A helical minibinder against an ASCH domain

An arginine on a strand of the target, an ASCH domain-containing protein from the TACK group, lies between a lysine-bearing loop and a helix ending in histidine and tyrosine. The binder lays two helices across this site. Nothing here is measured in a laboratory: structures and outcomes alike come from computer prediction.

Target: MAGRKPLNFSKEYKQKILSGEKRSTIRLRTSLKLGEIVEVNVGGEKIGTAQIVKVERKRLEQLTDNDARQDGFRNVKELLRALRKHYGKLPRNAEVYILGFKFKAKGRRRKKG

Starting binder, the first incumbent: SAEEIKELMEIVENQMRMARMDMEEVRASLAYARKAKGGAAEIAKLEADLEQLKARYNYLRSYLEYLRREYRRAQ

The two are predicted to dock like this:
Amino acid sequence: MAGRKPLNFSKEYKQKILSGEKRSTIRLRTSLKLGEIVEVNVGGEKIGTAQIVKVERKRLEQLTDNDARQDGFRNVKELLRALRKHYGKLPRNAEVYILGFKFKAKGRRRKKG
Amino acid sequence: SAEEIKELMEIVENQMRMARMDMEEVRASLAYARKAKGGAAEIAKLEADLEQLKARYNYLRSYLEYLRREYRRAQ
């Protein structure tokens, strides 16, 4: 019985994912498909699962402020700065994938006293 | 300048961390696909992605070594 494919994030995105501010991620490659349920790991810690609700292919130059806001950034300039920090310099016509997701935190139960 | 070189080293170190994280994700996805008897095309794509990430990581490591030598010369 196989588990789920992972979707891994840098540790700085944990609170944005938990709050719902970050509802997408932009990747250079993906094997994930619409409807797929994945394990969400942030900084190596599993924090829940997510269902993939959008898989969109765009050139880097086609990213918009709306794309940036869904990704957890104020505007496209801030998004592009983060992408450059993570992936280095990319040509403007580089194709990227926007993976939109609905996050669900793993359940927590109070421990008995 | 030494300062500029040090800033580049930090950028490259961050990119190496990202590449390693991406490799970890692809390796786990590949293991899942093999256990779930995923299609040959999916497995081949994941294997190719992993090879590209390994190549990028090795390039970044070599570049970092070069920057470290240049940093020593600039001090």

The first step puts glutamine in place of the binder's Asn14 and serine in place of Ala28. Scored against the incumbent, its predicted binding is equivalent. Position 14 loses its hydrogen bond to the backbone of target Lys85, which therefore seems dispensable, while serine rests on target Pro6 as alanine does.

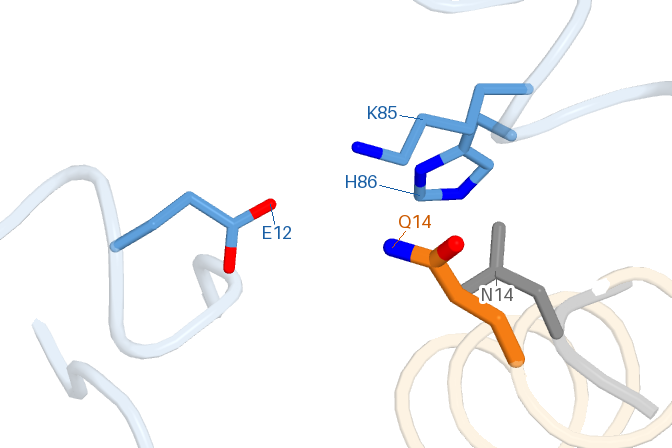
Glutamine at 14 near target Glu12, Lys85 and His86, with old side chains gray, new ones orange and target residues blue. Here and below, any dashes link polar atoms that lie close in one sampled model; the description keeps to bonds found in a majority of the models.

With phenylalanine in place of Tyr32 and proline in place of Leu53, the modelled grip is no tighter or looser. The ring still covers target Gly3, Arg4 and Lys5 without its hydroxyl. Proline gives up leucine's contact with target Arg29, at no evident net cost.

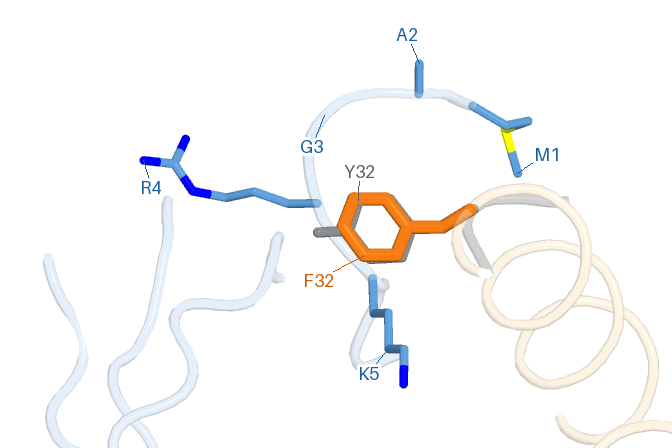
Phenylalanine at 32 beside target Met1 through Lys5.

If aspartate goes in place of Asn14, predicted binding is comparable. Simple contact with target Lys85 replaces the backbone hydrogen bond, again suggesting a tolerant position. The starting design remains the incumbent.

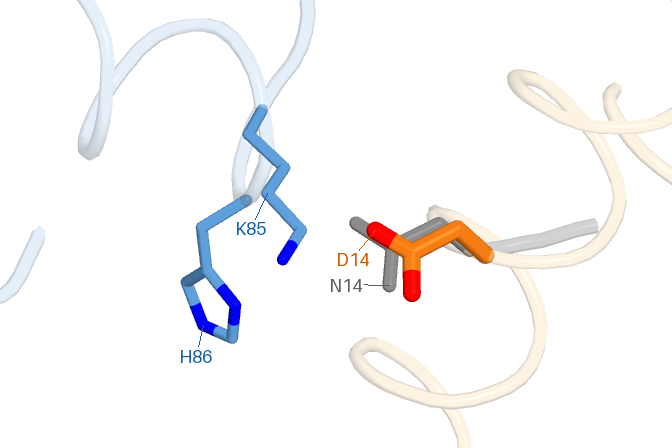
Aspartate at 14 with target Lys85 and His86.

Tyrosine in place of Leu46, with glutamate in place of Asp49, is judged worse in predicted binding. Tyrosine keeps the contact with target Ser31 and hydrogen-bonds to Lys5, as does binder Ser29 to Ser31. However, salt bridges from binder Glu42 to Lys5 and from position 49 to target Arg29 disappear, perhaps outweighing those gains.

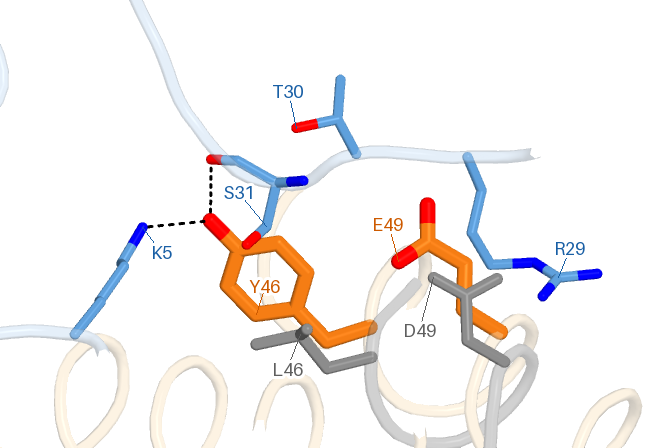
Tyrosine at 46 and glutamate at 49 with target Lys5, Arg29, Thr30 and Ser31.

Glutamine in place of Met18 and glutamate in place of Asp22 tighten the modelled grip. Where methionine merely lies against target His86, the amide hydrogen-bonds to His86 and Tyr87. Glutamate, a carbon longer than aspartate, turns a glancing contact with Tyr87 into packing and hydrogen bonding, and forms a salt bridge with target Arg29. Either swap may be responsible, and both enter the incumbent.

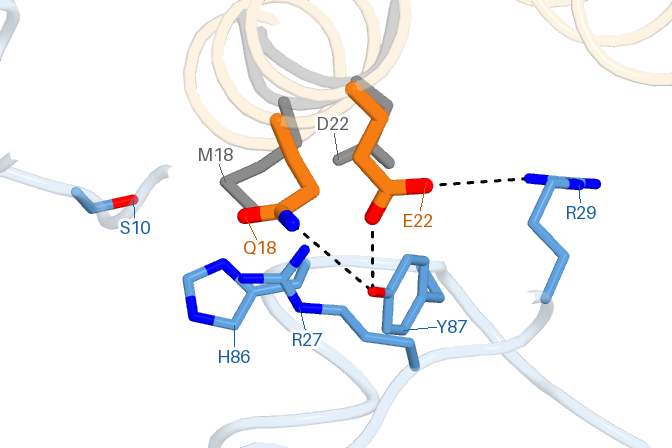
Glutamine at 18 and glutamate at 22 with target Ser10, Arg27, Arg29, His86 and Tyr87.

If asparagines go in place of Met21 and Asp49, binding is expected to be poorer. Position 21 trades packing along target Asn8, Phe9 and Ser10 for a backbone hydrogen bond to Asn8. The neutral Asn49 hydrogen-bonds to target Arg29 but cannot form a salt bridge, and that arginine also loses its bridge to binder Glu22 and its contact with Leu53.

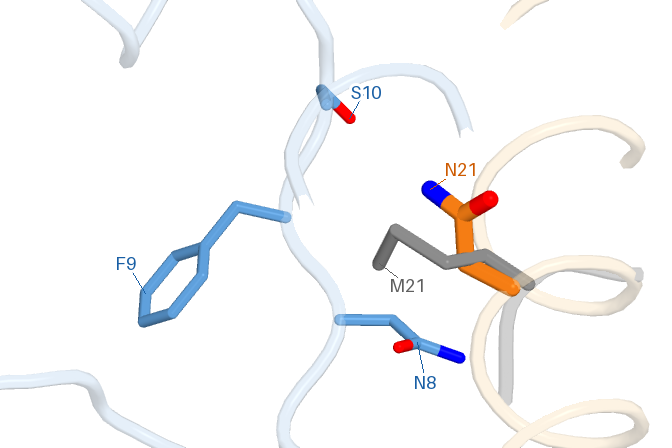
Asparagine at 21 with target Asn8, Phe9 and Ser10.

Aspartate in place of Glu25, with lysine in place of Ser29, is judged far worse in predicted binding. No reliable bound arrangement emerges. The incumbent's Glu25 lies along target Pro6 to Asn8, hydrogen-bonds to the Asn8 backbone and pairs with Arg27. Aspartate may fall short of these partners, while lysine would bring bulk and like charge to target Lys5.

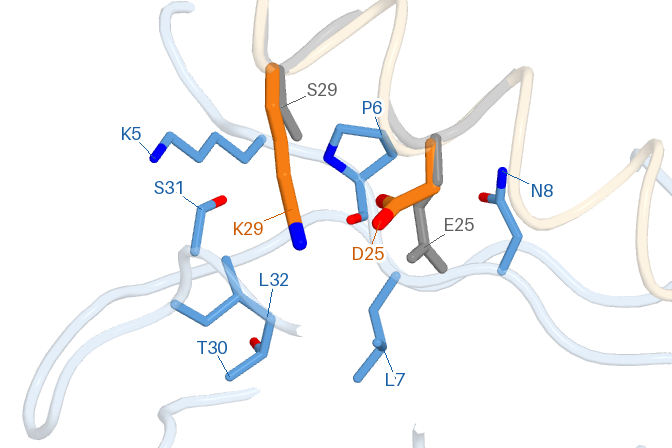
Aspartate at 25 and lysine at 29, laid onto the earlier pose, near target Lys5 to Asn8 and Thr30 to Leu32.

With tyrosine in place of Ile11 and glutamine in place of Ser29, the modelled grip is far looser. The complex is too uncertain to interpret. Ile11 only grazes target Lys85 and Ser29 sits against Lys5, so crowding by either larger residue is a conjecture.

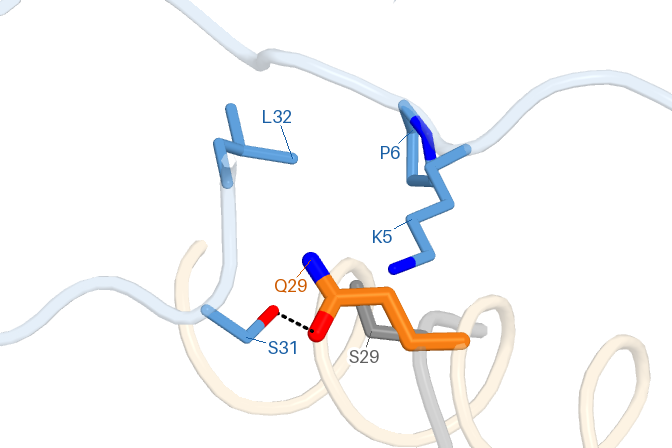
Glutamine at 29 with target Lys5, Pro6, Ser31 and Leu32.

If tryptophans go in place of Ile11 and Lys45, binding is expected to be much poorer. Again the binder finds no trustworthy placement. Both original residues are peripheral, Lys45 just brushing target Arg29 and Thr30, so their contacts do not explain the loss.

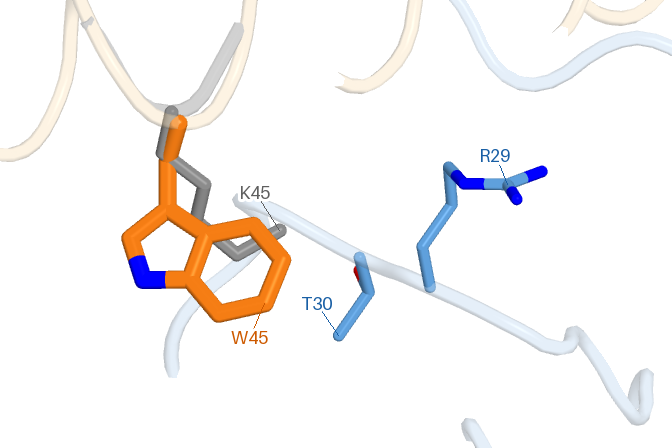
Tryptophan at 45, laid onto the earlier pose, with target Arg29 and Thr30.

Threonine in place of Ser29 is judged equivalent to the incumbent in predicted binding. It keeps the contact with target Lys5, and binder Asn14 settles against Lys85. An extra methyl group apparently fits, but the swap is not retained.

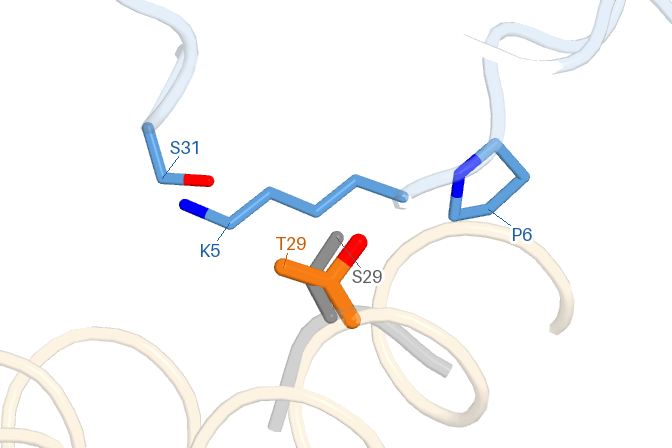
Threonine at 29 with target Lys5, Pro6 and Ser31.

Methionine in place of Glu25 and glutamate in place of Leu53 greatly loosen the modelled grip. Methionine preserves the packing on target Pro6 to Asn8, but loses the backbone hydrogen bond and the bridge to Arg27. Glu53 pairs with target Arg29, while binder Glu22 lets go of both Arg29 and Tyr87. The new ion pair seems poor compensation.

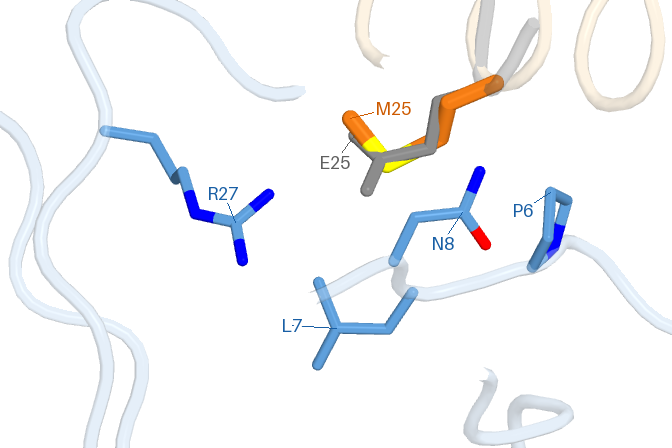
Methionine at 25 with target Pro6, Leu7, Asn8 and Arg27.

If glutamine goes in place of Glu24 and leucine in place of Glu25, binding is expected to be much poorer. No dependable complex is obtained. Glu24 hardly meets target Asn8, so suspicion falls on leucine, which can neither accept a hydrogen bond with its side chain nor balance target Arg27.

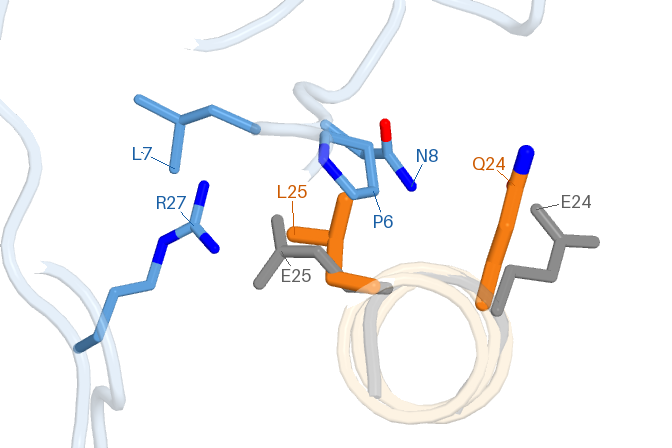
Glutamine at 24 and leucine at 25, laid onto the earlier pose, with target Pro6 to Asn8 and Arg27.

Glutamate in place of Gln18 is judged far worse in predicted binding. It hydrogen-bonds to target Ser10 and His86, but both it and binder Glu22 lose Tyr87. Since the shape hardly changes, the likely cause is the loss of an amide donor or the new negative charge a helical turn from Glu22.

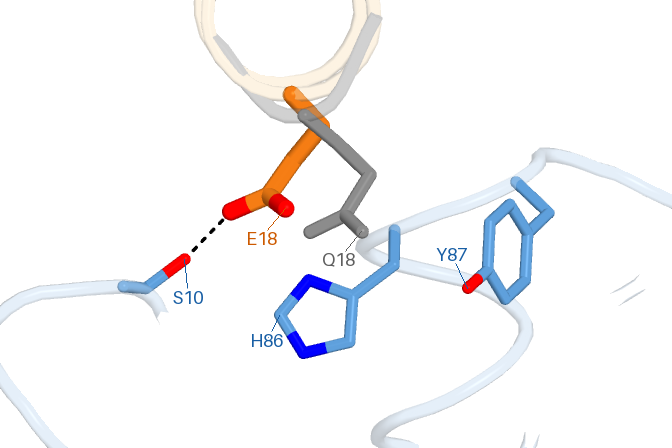
Glutamate at 18 with target Ser10, His86 and Tyr87.

With leucine in place of Gln18 and glutamine in place of Glu25, the modelled grip is far looser. Leucine lies on target His86 and Tyr87 without hydrogen bonds, and binder Glu22 stops packing on Tyr87. Gln25 keeps glutamate's packing and backbone bond but holds target Arg27 by a hydrogen bond rather than a salt bridge. The two costs cannot be separated.

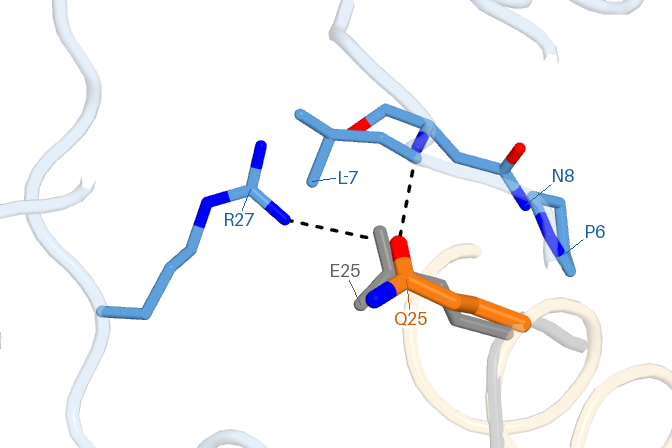
Glutamine at 25 with target Pro6, Leu7, Asn8 and Arg27.

If leucine goes in place of Met21 and tyrosine in place of Val26, binding is expected to improve. Leucine keeps the packing on target Asn8 and Phe9, which asparagine forfeits, and adds a backbone hydrogen bond to Asn8. Tyrosine skims target Arg29 to Ser31, where valine makes no lasting contact. Binder Gln18 gains a hydrogen bond to Ser10 and Asn14 contacts Lys85, though Glu22 loses its salt bridge. Both swaps are carried forward and share the credit.

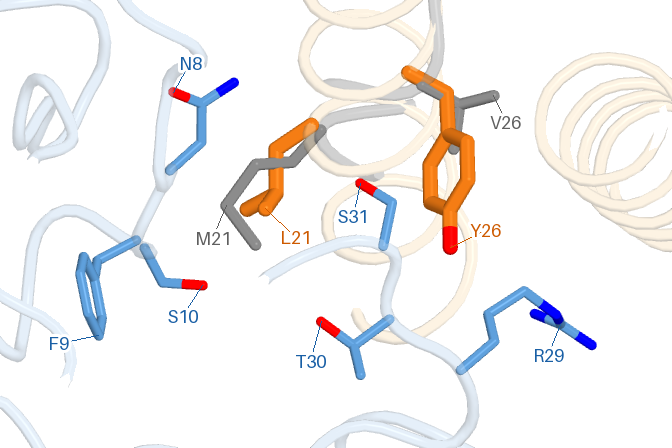
Leucine at 21 and tyrosine at 26 with target Asn8 to Ser10 and Arg29 to Ser31.

Glutamine in place of Leu46, with asparagine in place of Asp49, is judged far worse in predicted binding. Their contacts with target Ser31 and Arg29 persist and leave the drop unexplained. Lost hydrophobic surface or weaker attraction to the arginine may contribute.

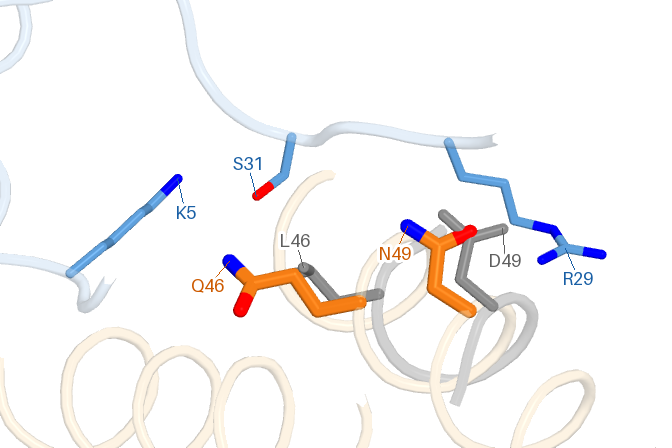
Glutamine at 46 and asparagine at 49 with target Lys5, Arg29 and Ser31.

Leucine in place of Gln18 and threonine in place of Ala28 make the modelled grip far looser. Threonine stays on target Pro6, but leucine drops the hydrogen bonds to Ser10 and His86. Binder Glu22 leaves Tyr87 and Asn14 leaves Lys85, although Gln15 and Arg56 pack against His86 and Tyr87 respectively. Each replacement of Gln18 disturbs Glu22, suggesting that the two work together.

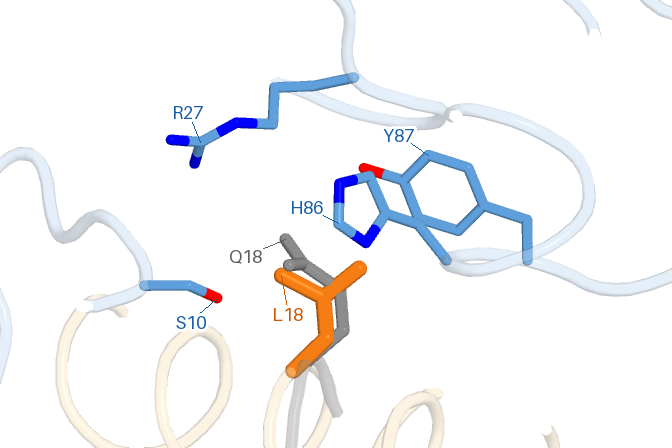
Leucine at 18 with target Ser10, Arg27, His86 and Tyr87.

If alanine goes in place of Ile11, binding is expected to improve, and the swap is kept. Isoleucine has no persistent target contact and alanine only brushes Lys85, but binder Gln15 now meets target Gly88. Less bulk may let the helix settle closer, consistent with the losses in variants carrying tyrosine or tryptophan here.

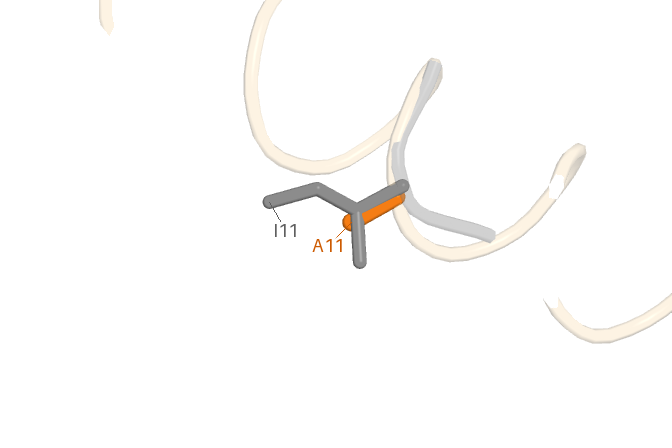
Alanine at 11, with no target residue near enough to draw.

This last incumbent is the best overall, combining Ala11, Gln18, Leu21, Glu22 and Tyr26. It is predicted to bind far better than the start, with a confidently modelled interface.

Final binder: SAEEIKELMEAVENQMRQARLEMEEYRASLAYARKAKGGAAEIAKLEADLEQLKARYNYLRSYLEYLRREYRRAQ

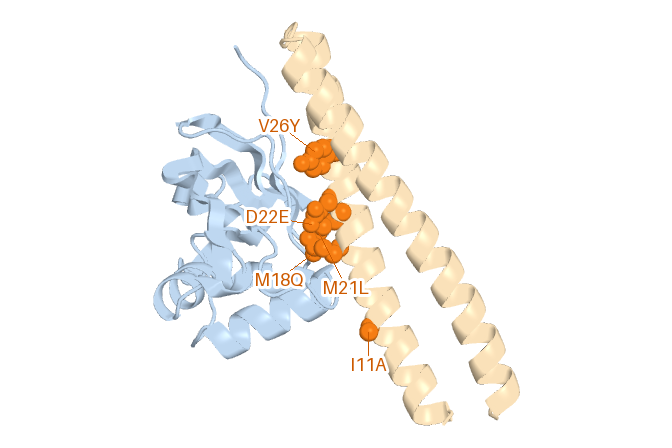
The final complex, target pale blue and binder pale orange, with changed side chains as orange spheres.

The predictions favor an interface carried by the first helix. Binder position 25 suits glutamate, with the reach and charge to engage target Arg27 and the Asn8 backbone. Position 18 suits a neutral amide at His86 and Tyr87, supported by glutamate at 22. Leucine at 21 beside Asn8, tyrosine at 26 beside Arg29 and an aromatic ring at 32 supply packing, while small residues suit 11, 28 and 29. On the second helix, Glu42 pairs with target Lys5, and Leu46 and Asp49 appear worth keeping against Ser31 and Arg29.

The computed results discourage an acid or leucine at 18, shortening or neutralizing 25, removing aspartate from 49, and bulk at 11, 29 or 45. Apart from the acid at 18, these cautions rest on paired swaps and are correspondingly less certain.